Scientist: The target is a bacterial Nif11 domain-containing protein.

Target sequence: MPREAFERFRALVLREPELQARLRDVQESAAFLELVVRLGGERGCHFTSEEVRAVWQEARRAWFERWP

Starting minibinder sequence: MSKLVRELIEDARKEGKKRLKKAESDDEKEEEVKKAVEKVFKKRGVKINEKEKEKKFHYAFNVIPVFQPGLPLEKILEIMVEMILN

This is the structural model for those sequences.
């Protein structure tokens, strides 16, 4: 399932400083989402930019709701 | 952590809380937080490195939500404040 594939990729990113650096370097948000999908596919983790955007939107909204 | 950094984090938290009350969409909320951080630096006379600012905002608002969504808000504010100072 695509969400499971994304979570596998998330785990890879968290332990690979070079992936983290590449993700930090692409600052335009559409290009960033496209890079996430491409890097995922290179690692056998297949998901769409729409799925990444959904993860991003959910987390950002939750963050604002937690503002202390 | 230095006294200045702790004060900037607290200032940013307070200003952000105030500004977020006025924002309706998540895109507006993101912009208001960015403005809050910039305002607290300006108020204290601390210069912002504009190149580092854009990197830190991308990290806080794009990278962290996608890959570390559980990171505490206080840590996210610390990241923005400490790296903007440099």
């Amino acid at each position: 399932m695509p969400r499971e594939a994304f979570e596998r990729f998330r785990a890879l990113v968290l332990r690979e400083p070079e992936l983290q650096a590449r993700l930090r370097d692409v600052q335009e948000s559409a290009a960033f989402l496209e890079l996430v999908v491409r890097l995922g596919g290179e690692r056998g983790c297949h998901f769409t930019s729409e799925e990444v955007r959904a993860v991003w939107q959910e987390a950002r909204r939750a963050w604002f709701e937690r503002w202390p | 952590m230095s006294k200045l950094v702790r004060e900037l984090i607290e200032d940013a938290r307070k200003e952000g809380k105030k500004r977020l009350k006025k924002a309706e969409s998540d895109d507006e909320k993101e912009e208001e937080v960015k403005k809050a951080v910039e305002k607290v630096f300006k108020k204290r006379g601390v210069k912002i490195n504009e190149k580092e600012k854009e990197k830190k905002f991308h990290y806080a608002f794009n990278v962290i939500p996608v890959f570390q969504p559980g990171l505490p808000l206080e840590k996210i504010l610390e990241i923005m404040v400490e790296m903007i100072l440099n």

All structures and binding outcomes here are computational predictions, not measurements.

What does the binder mutation H58F do? H58, in helix 3, hydrogen-bonds to the backbone of target L23 and V26 and rests against R24, V26, Q27 and F32.

Colleague: Predicted affinity is higher, so this becomes the working design. F58 gives up the hydrogen bonds and lies along the target's V26 to S29 stretch and F32, while binder K55 gains contact with target D25. A larger, nonpolar ring probably fits this surface better.

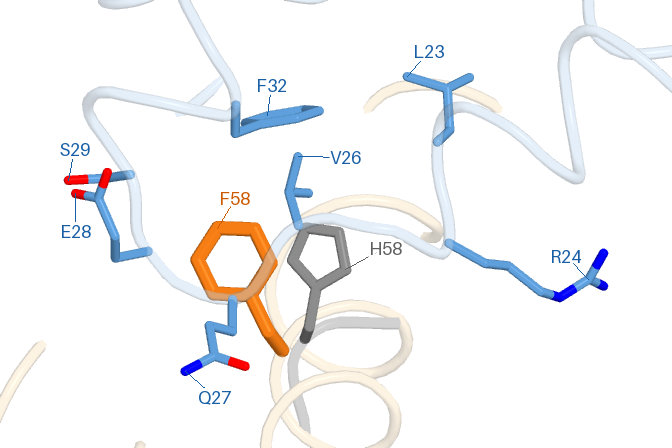
H58F near target V26, Q27 and F32, with the old side chain gray, the new one orange and target residues blue. Here and below, any dashes link polar atoms that lie close in one sampled model; the description keeps to bonds found in a majority of the models.

Scientist: What about D27E/L71Y? Binder D27, in helix 2, forms a salt bridge with target R60, and loop residue L71 only grazes target R66.

Colleague: The modelled interface deteriorates sharply. E27 hardly reaches target R60, and Y71 stays marginal to target R66. The longer acid may be poorly placed for the bridge, though the two mutations' effects can't be separated.

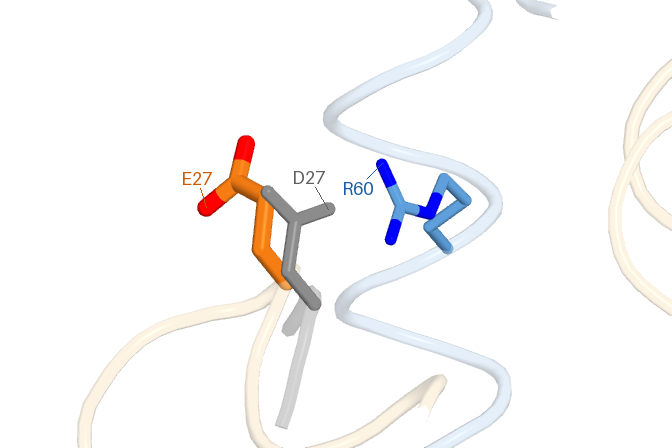
D27E beside target R60.

Scientist: Binder K55, in helix 3, pairs with the charge of target D25 and touches Q27. How does K55Y fare?

Colleague: It is predicted to be neutral, and K55 stays. The tyrosine lies against target D25, V26 and Q27, so ring contact may roughly repay the lost salt bridge.

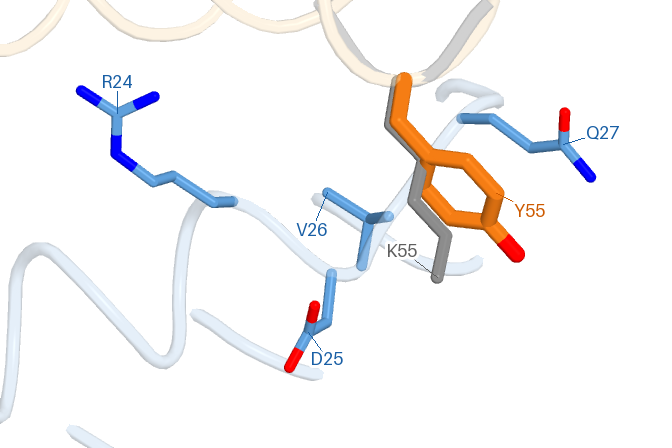
K55Y with target D25, V26 and Q27.

Scientist: And K17I, in helix 1? That lysine only brushes target W67 and P68.

Colleague: Predicted affinity is about the same, so it isn't kept. I17 settles against target P68, but binder L73 loses that contact and binder R13 loses its backbone hydrogen bond to target W67. The changes may cancel out.

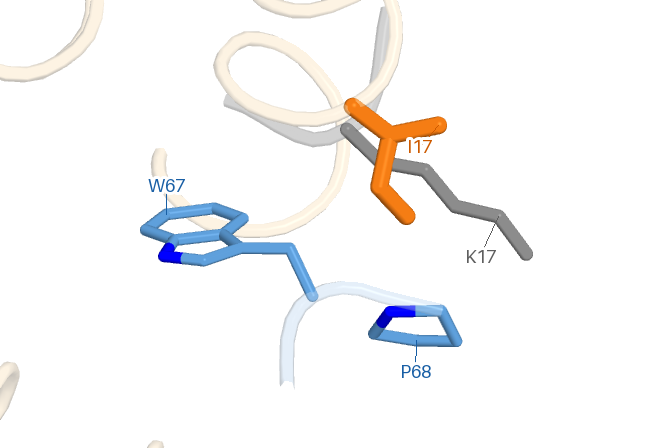
K17I next to target W67 and P68.

Scientist: Take D26E/F58L/V63R. Binder D26 has a salt bridge to target R61 and a backbone hydrogen bond to R60. Binder F58 covers target V26 to S29 and shares target F32 with binder V63.

Colleague: That variant is much less likely to bind, by the model. E26 loses both polar links, and L58 retains only target Q27. R63 still meets target F32 and hydrogen-bonds to the V26 backbone. Removing the ring and placing a charge beside an aromatic surface are both plausible costs, but neither is isolated.

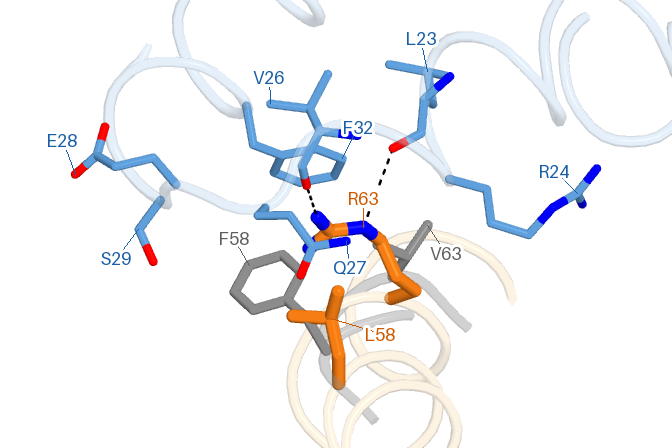
F58L/V63R around target V26, Q27 and F32.

Scientist: What happens with E30R? This helix 2 glutamate forms a salt bridge with target R60 and leans on F64.

Colleague: It is predicted to destabilize the complex severely. R30 still touches both target residues, but now puts a positive charge next to R60. Binder D26 also loses its polar links to target R60 and R61. Repulsion replacing attraction is the likely cause.

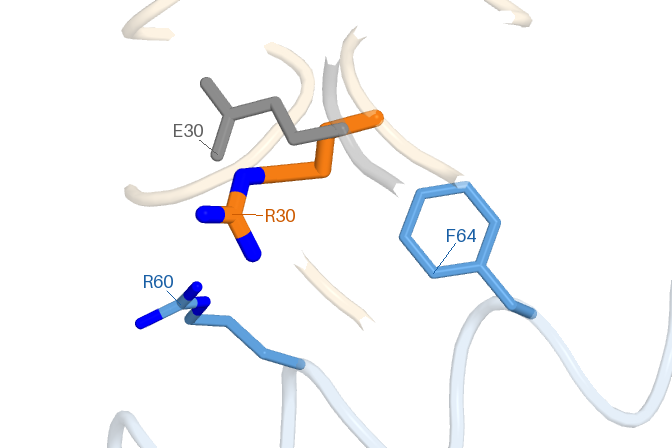
E30R with target R60 and F64.

Scientist: How about D26P/V66L/L71R? Binder D26 engages target R60 and R61, and binder L71 skims target R66. V66, in helix 3, sits among target F6, F32 and W56, with a backbone hydrogen bond to R10.

Colleague: Predicted affinity is lower. P26 keeps the backbone bond to target R60 but leaves R61, and R71 makes little contact. L66 keeps the valine's partners and adds target V55. Leucine might crowd that site, or proline might constrain helix 2, but the contacts don't settle it.

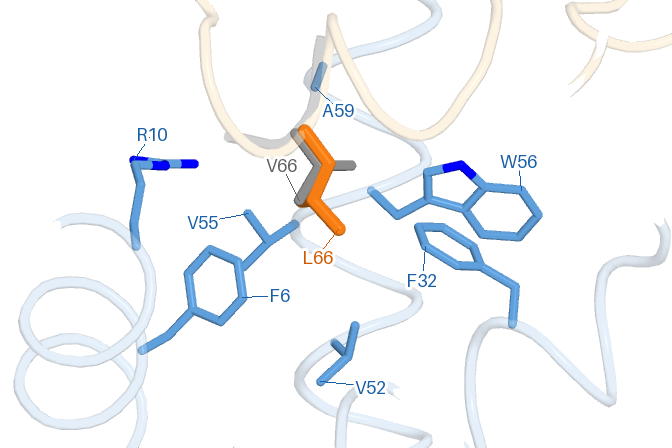
V66L among target F6, F32, V55 and W56.

Scientist: Binder N62, in helix 3, hydrogen-bonds to target W56 and R60. What does N62I give?

Colleague: The modelled interface deteriorates. I62 makes nonpolar contact with target F32 and W56, and binder F61 and P65 also pick up target W56. Isoleucine's side chain cannot hydrogen-bond, however, and the asparagine's bonds seem to be worth more than the added packing.

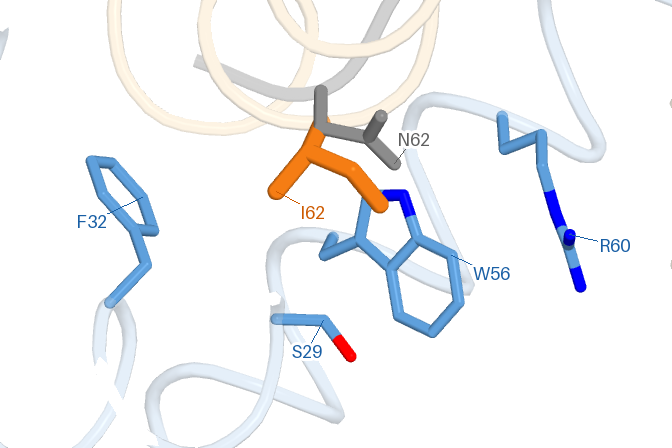
N62I near target F32, W56 and R60.

Scientist: And E54T/F58R, both in helix 3? E54 scarcely meets target Q27, while F58 spans target V26 to S29 and F32.

Colleague: The pair is predicted to be strongly deleterious. T54 has no lasting contact. R58 hydrogen-bonds to the backbone of target V26 and touches Q27, but abandons E28, S29 and F32. That fits a preference for phenylalanine's broad face at binder position 58, though E54T may contribute.

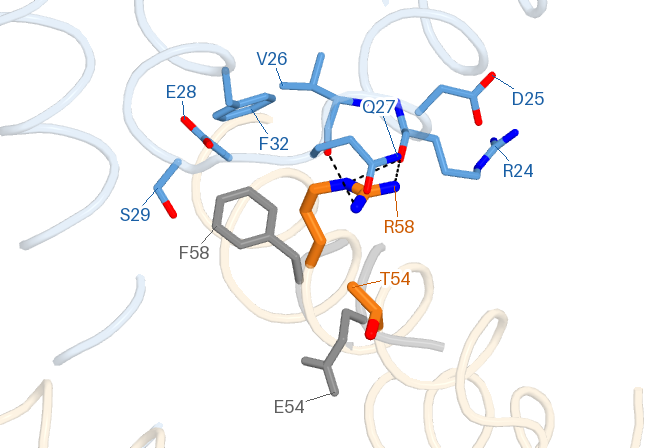
E54T/F58R by target V26, Q27 and F32.

Scientist: What of E30D/L71F? Binder E30 bridges to target R60 and contacts F64, and binder L71 is at the fringe of target R66.

Colleague: Predicted affinity is far lower. D30 keeps the bridge but misses target F64, and F71 only grazes target W63. Binder D26 and D27 also lose their salt bridges. The shorter acid may disturb the surrounding charge network, although L71F can't be excluded.

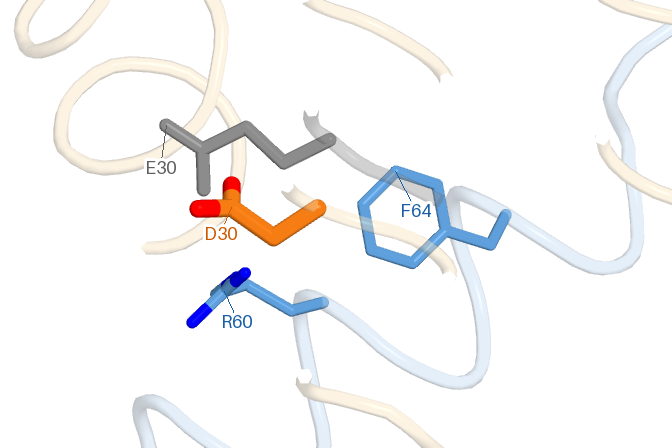
E30D beside target R60 and F64.

Scientist: Consider E30Q/V33A/V63R. Binder E30 holds target R60 and F64, its helix 2 neighbor V33 touches target F64 and W67, and binder V63 meets target F32.

Colleague: The modelled interface deteriorates greatly. Q30 trades the salt bridge for a hydrogen bond, A33 keeps only target W67, and R63 stays against target F32. Binder D26 and N62 lose their hydrogen bonds to target R60 too. A looser hold on that arginine may combine with poorer nonpolar packing.

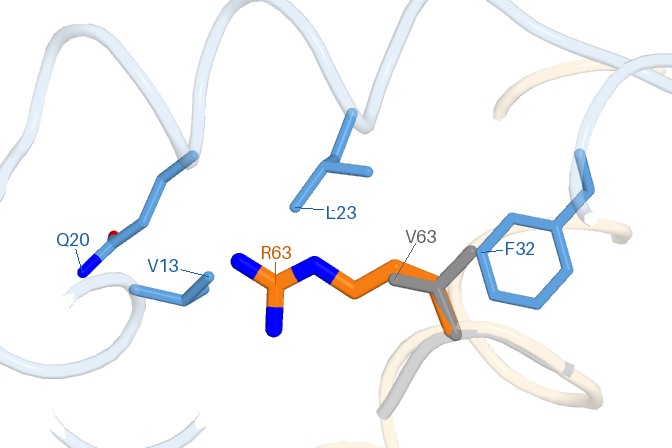
V63R with target L23 and F32.

Scientist: What does V66A do alone? The valine nestles against target F6, F32 and W56, and its backbone bonds to R10.

Colleague: It is less likely to bind, by the model. A66 preserves the backbone bond but loses all three aromatic partners. A methyl group appears too small to fill the space between them.

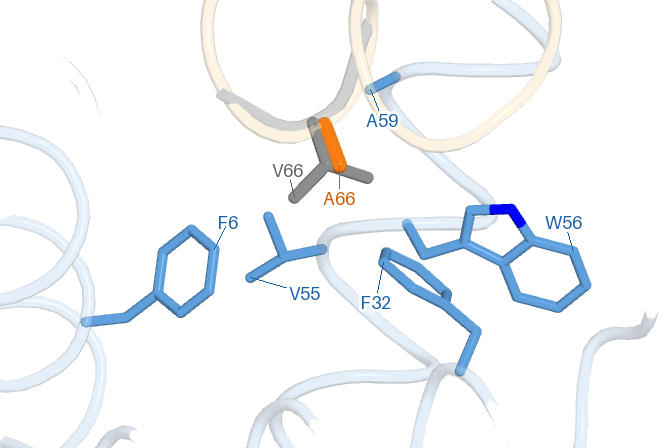
V66A amid target F6, F32 and W56.

Scientist: And N62F/P69Y? Binder N62 bonds to target W56 and R60, and P69, in the loop after helix 3, rests on target R10.

Colleague: They are predicted to destabilize the complex greatly. F62 contacts target S29, F32, L33 and W56. Y69 hydrogen-bonds to target E7 and touches R10, V55 and A59. Yet the asparagine's hydrogen bonds vanish, as with N62I, and binder K55 loses its salt bridge. The new bulk apparently doesn't make up for those polar links.

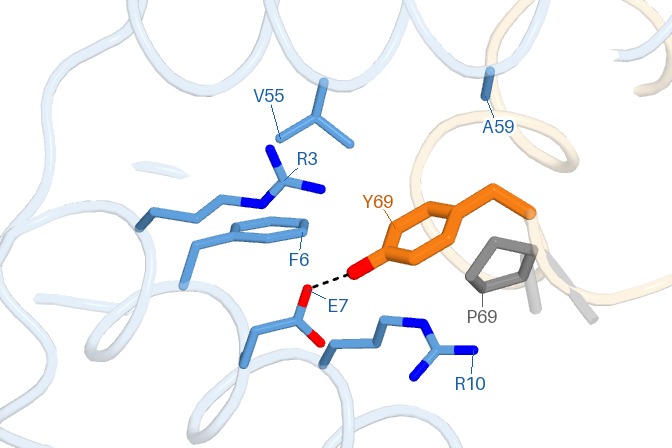
P69Y near target E7, R10, V55 and A59.

Scientist: How does A12I/D26N compare? A12, in helix 1, hardly reaches target W67. Binder D26 has its bridge to target R61 and backbone bond to R60.

Colleague: The modelled interface improves, and both mutations join H58F in the working design. I12 lies against target W67. N26 gives up target R61 but keeps the R60 bond and hydrogen-bonds to both the side chain and backbone of Q57. Covering the tryptophan, adding those bonds, or both could explain the gain.

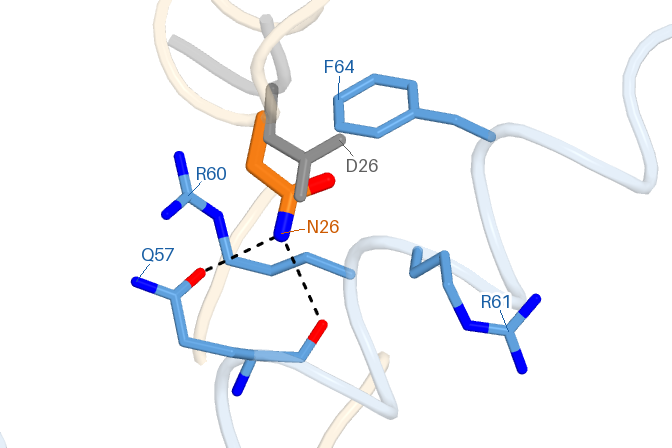
D26N with target Q57, R60 and R61.

Scientist: From there, what about K55Y/P69E/L71Y? Binder K55 pairs with target D25 and touches Q27. Binder P69 rests on target R10 and has a backbone bond to R66, which binder L71 just brushes.

Colleague: Predicted affinity is much lower. Y55 swaps its salt bridge for a hydrogen bond to the target R24 backbone, and Y71 gains a backbone bond to target R66. E69 bridges to target R10 but sits near the like-charged E7. Since K55Y alone looks neutral in the earlier working design, suspicion falls on the loop mutations.

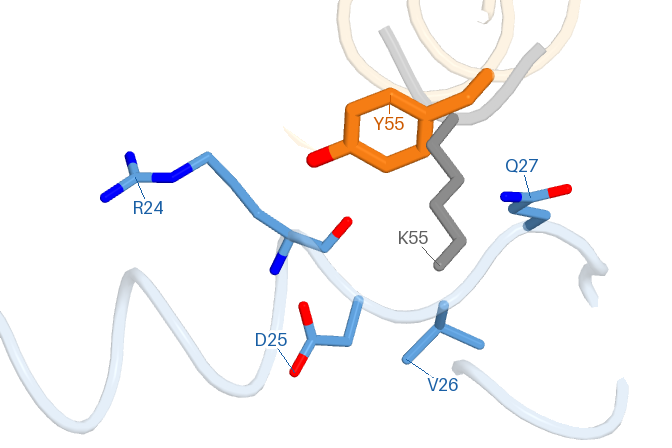
K55Y alongside target R24, D25, V26 and Q27.

Scientist: What comes of E54S/Y59L? Binder E54 has only a glancing contact with target Q27, and binder Y59 lies on target L23 and R24.

Colleague: The pair is predicted to be neutral, leaving the working design unchanged. S54 meets target Q27, while L59 keeps target R24 and loses L23. These helix 3 positions may be tolerant, or the changes may offset each other.

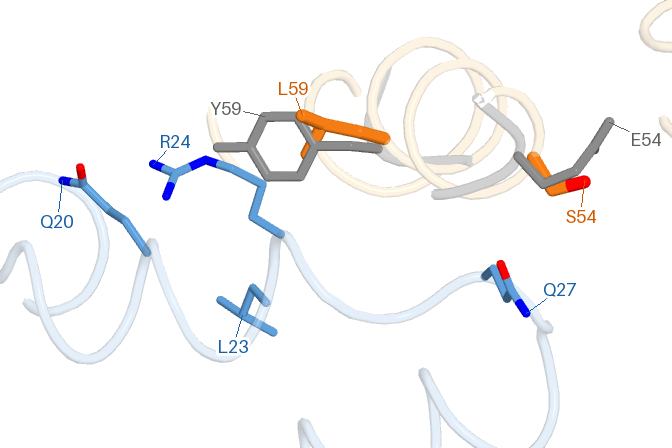
E54S/Y59L near target L23, R24 and Q27.

Scientist: And F58Q/F67Q/L77W? Binder F58 covers target V26 to S29 and F32. Binder F67 sits among target F6, F9, R10, V13, L23, F32 and V36, and L77, in helix 4, touches target W67.

Colleague: It is far less likely to bind, by the model. No reliable arrangement of the complex emerges, so new contacts can't be described. Replacing both phenylalanines with polar glutamine plausibly removes hydrophobic anchors, but each mutation's share is unknown.

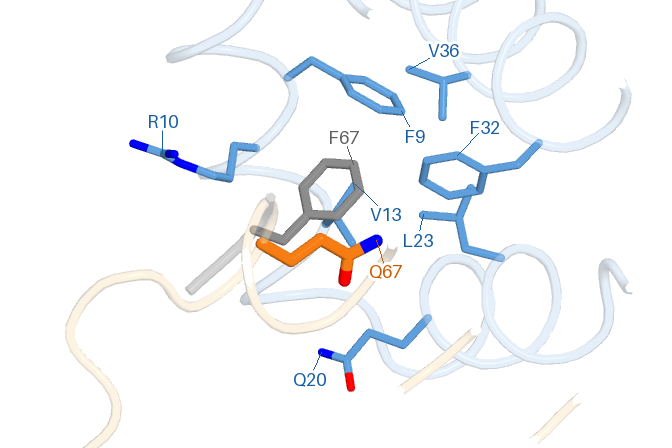
F67Q with target F9, V13, L23, F32 and V36.

Scientist: What about R13K/F61I/I76T? Binder R13 makes a backbone hydrogen bond to target W67 and touches P68. F61 in helix 3 and I76 in helix 4 both contact target W63.

Colleague: The combination is predicted to be beneficial and enters the working design. K13 keeps little contact, T76 stays on target W63, and I61 reaches both W63 and F64. Binder N26 gains target F64, and binder V33 gains target W63. A closer fit around those rings may be responsible, though no single mutation can take the credit.

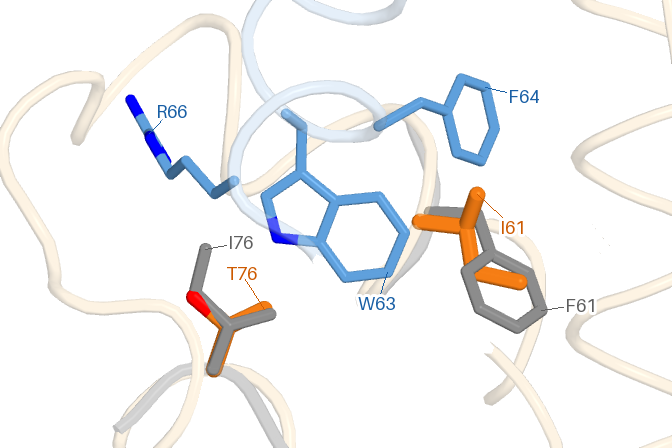
F61I/I76T beside target W63 and F64.

Scientist: Which design is best overall?

Colleague: The one carrying A12I/R13K/D26N/H58F/F61I/I76T. Its predicted affinity is far higher than the starting design's, and its interface is modelled with confidence.

Its sequence is: MSKLVRELIEDIKKEGKKRLKKAESNDEKEEEVKKAVEKVFKKRGVKINEKEKEKKFFYAINVIPVFQPGLPLEKTLEIMVEMILN

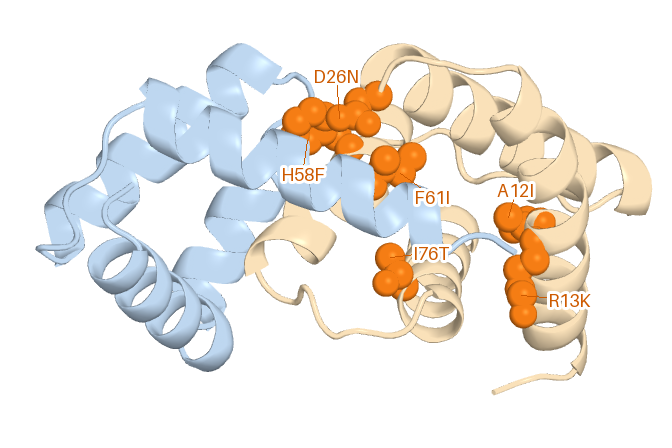
The whole final complex, with the target pale blue, the binder pale orange and side chains that differ from the start as orange spheres.

Scientist: So what does this target want from a binder?

Colleague: The predictions favor a hydrophobic helix 3 face around target F32. That means phenylalanine at binder position 58, valine rather than alanine at 66, and probably phenylalanine at 67, which is well surrounded but never changed alone. The target's W63, F64 and W67 form another aromatic patch, suited to aliphatic side chains such as binder I12, V33, I61, L73 and L77.

They also favor well-placed polar groups around target R60: aspartate at binder position 27, glutamate at 30, and asparagine at 62, which also bonds to target W56. Binder position 26 needn't be charged, since asparagine there engages target Q57. Binder positions 17, 54, 55 and 59 appear more forgiving.

The predictions argue against a positive charge at binder position 30 or a hydrophobic residue at 62. Less certainly, because the evidence comes from combined mutations, they disfavor losing the ring at 58, putting arginine at 63, and replacing binder P69 or L71. Extra contacts alone don't ensure higher predicted affinity.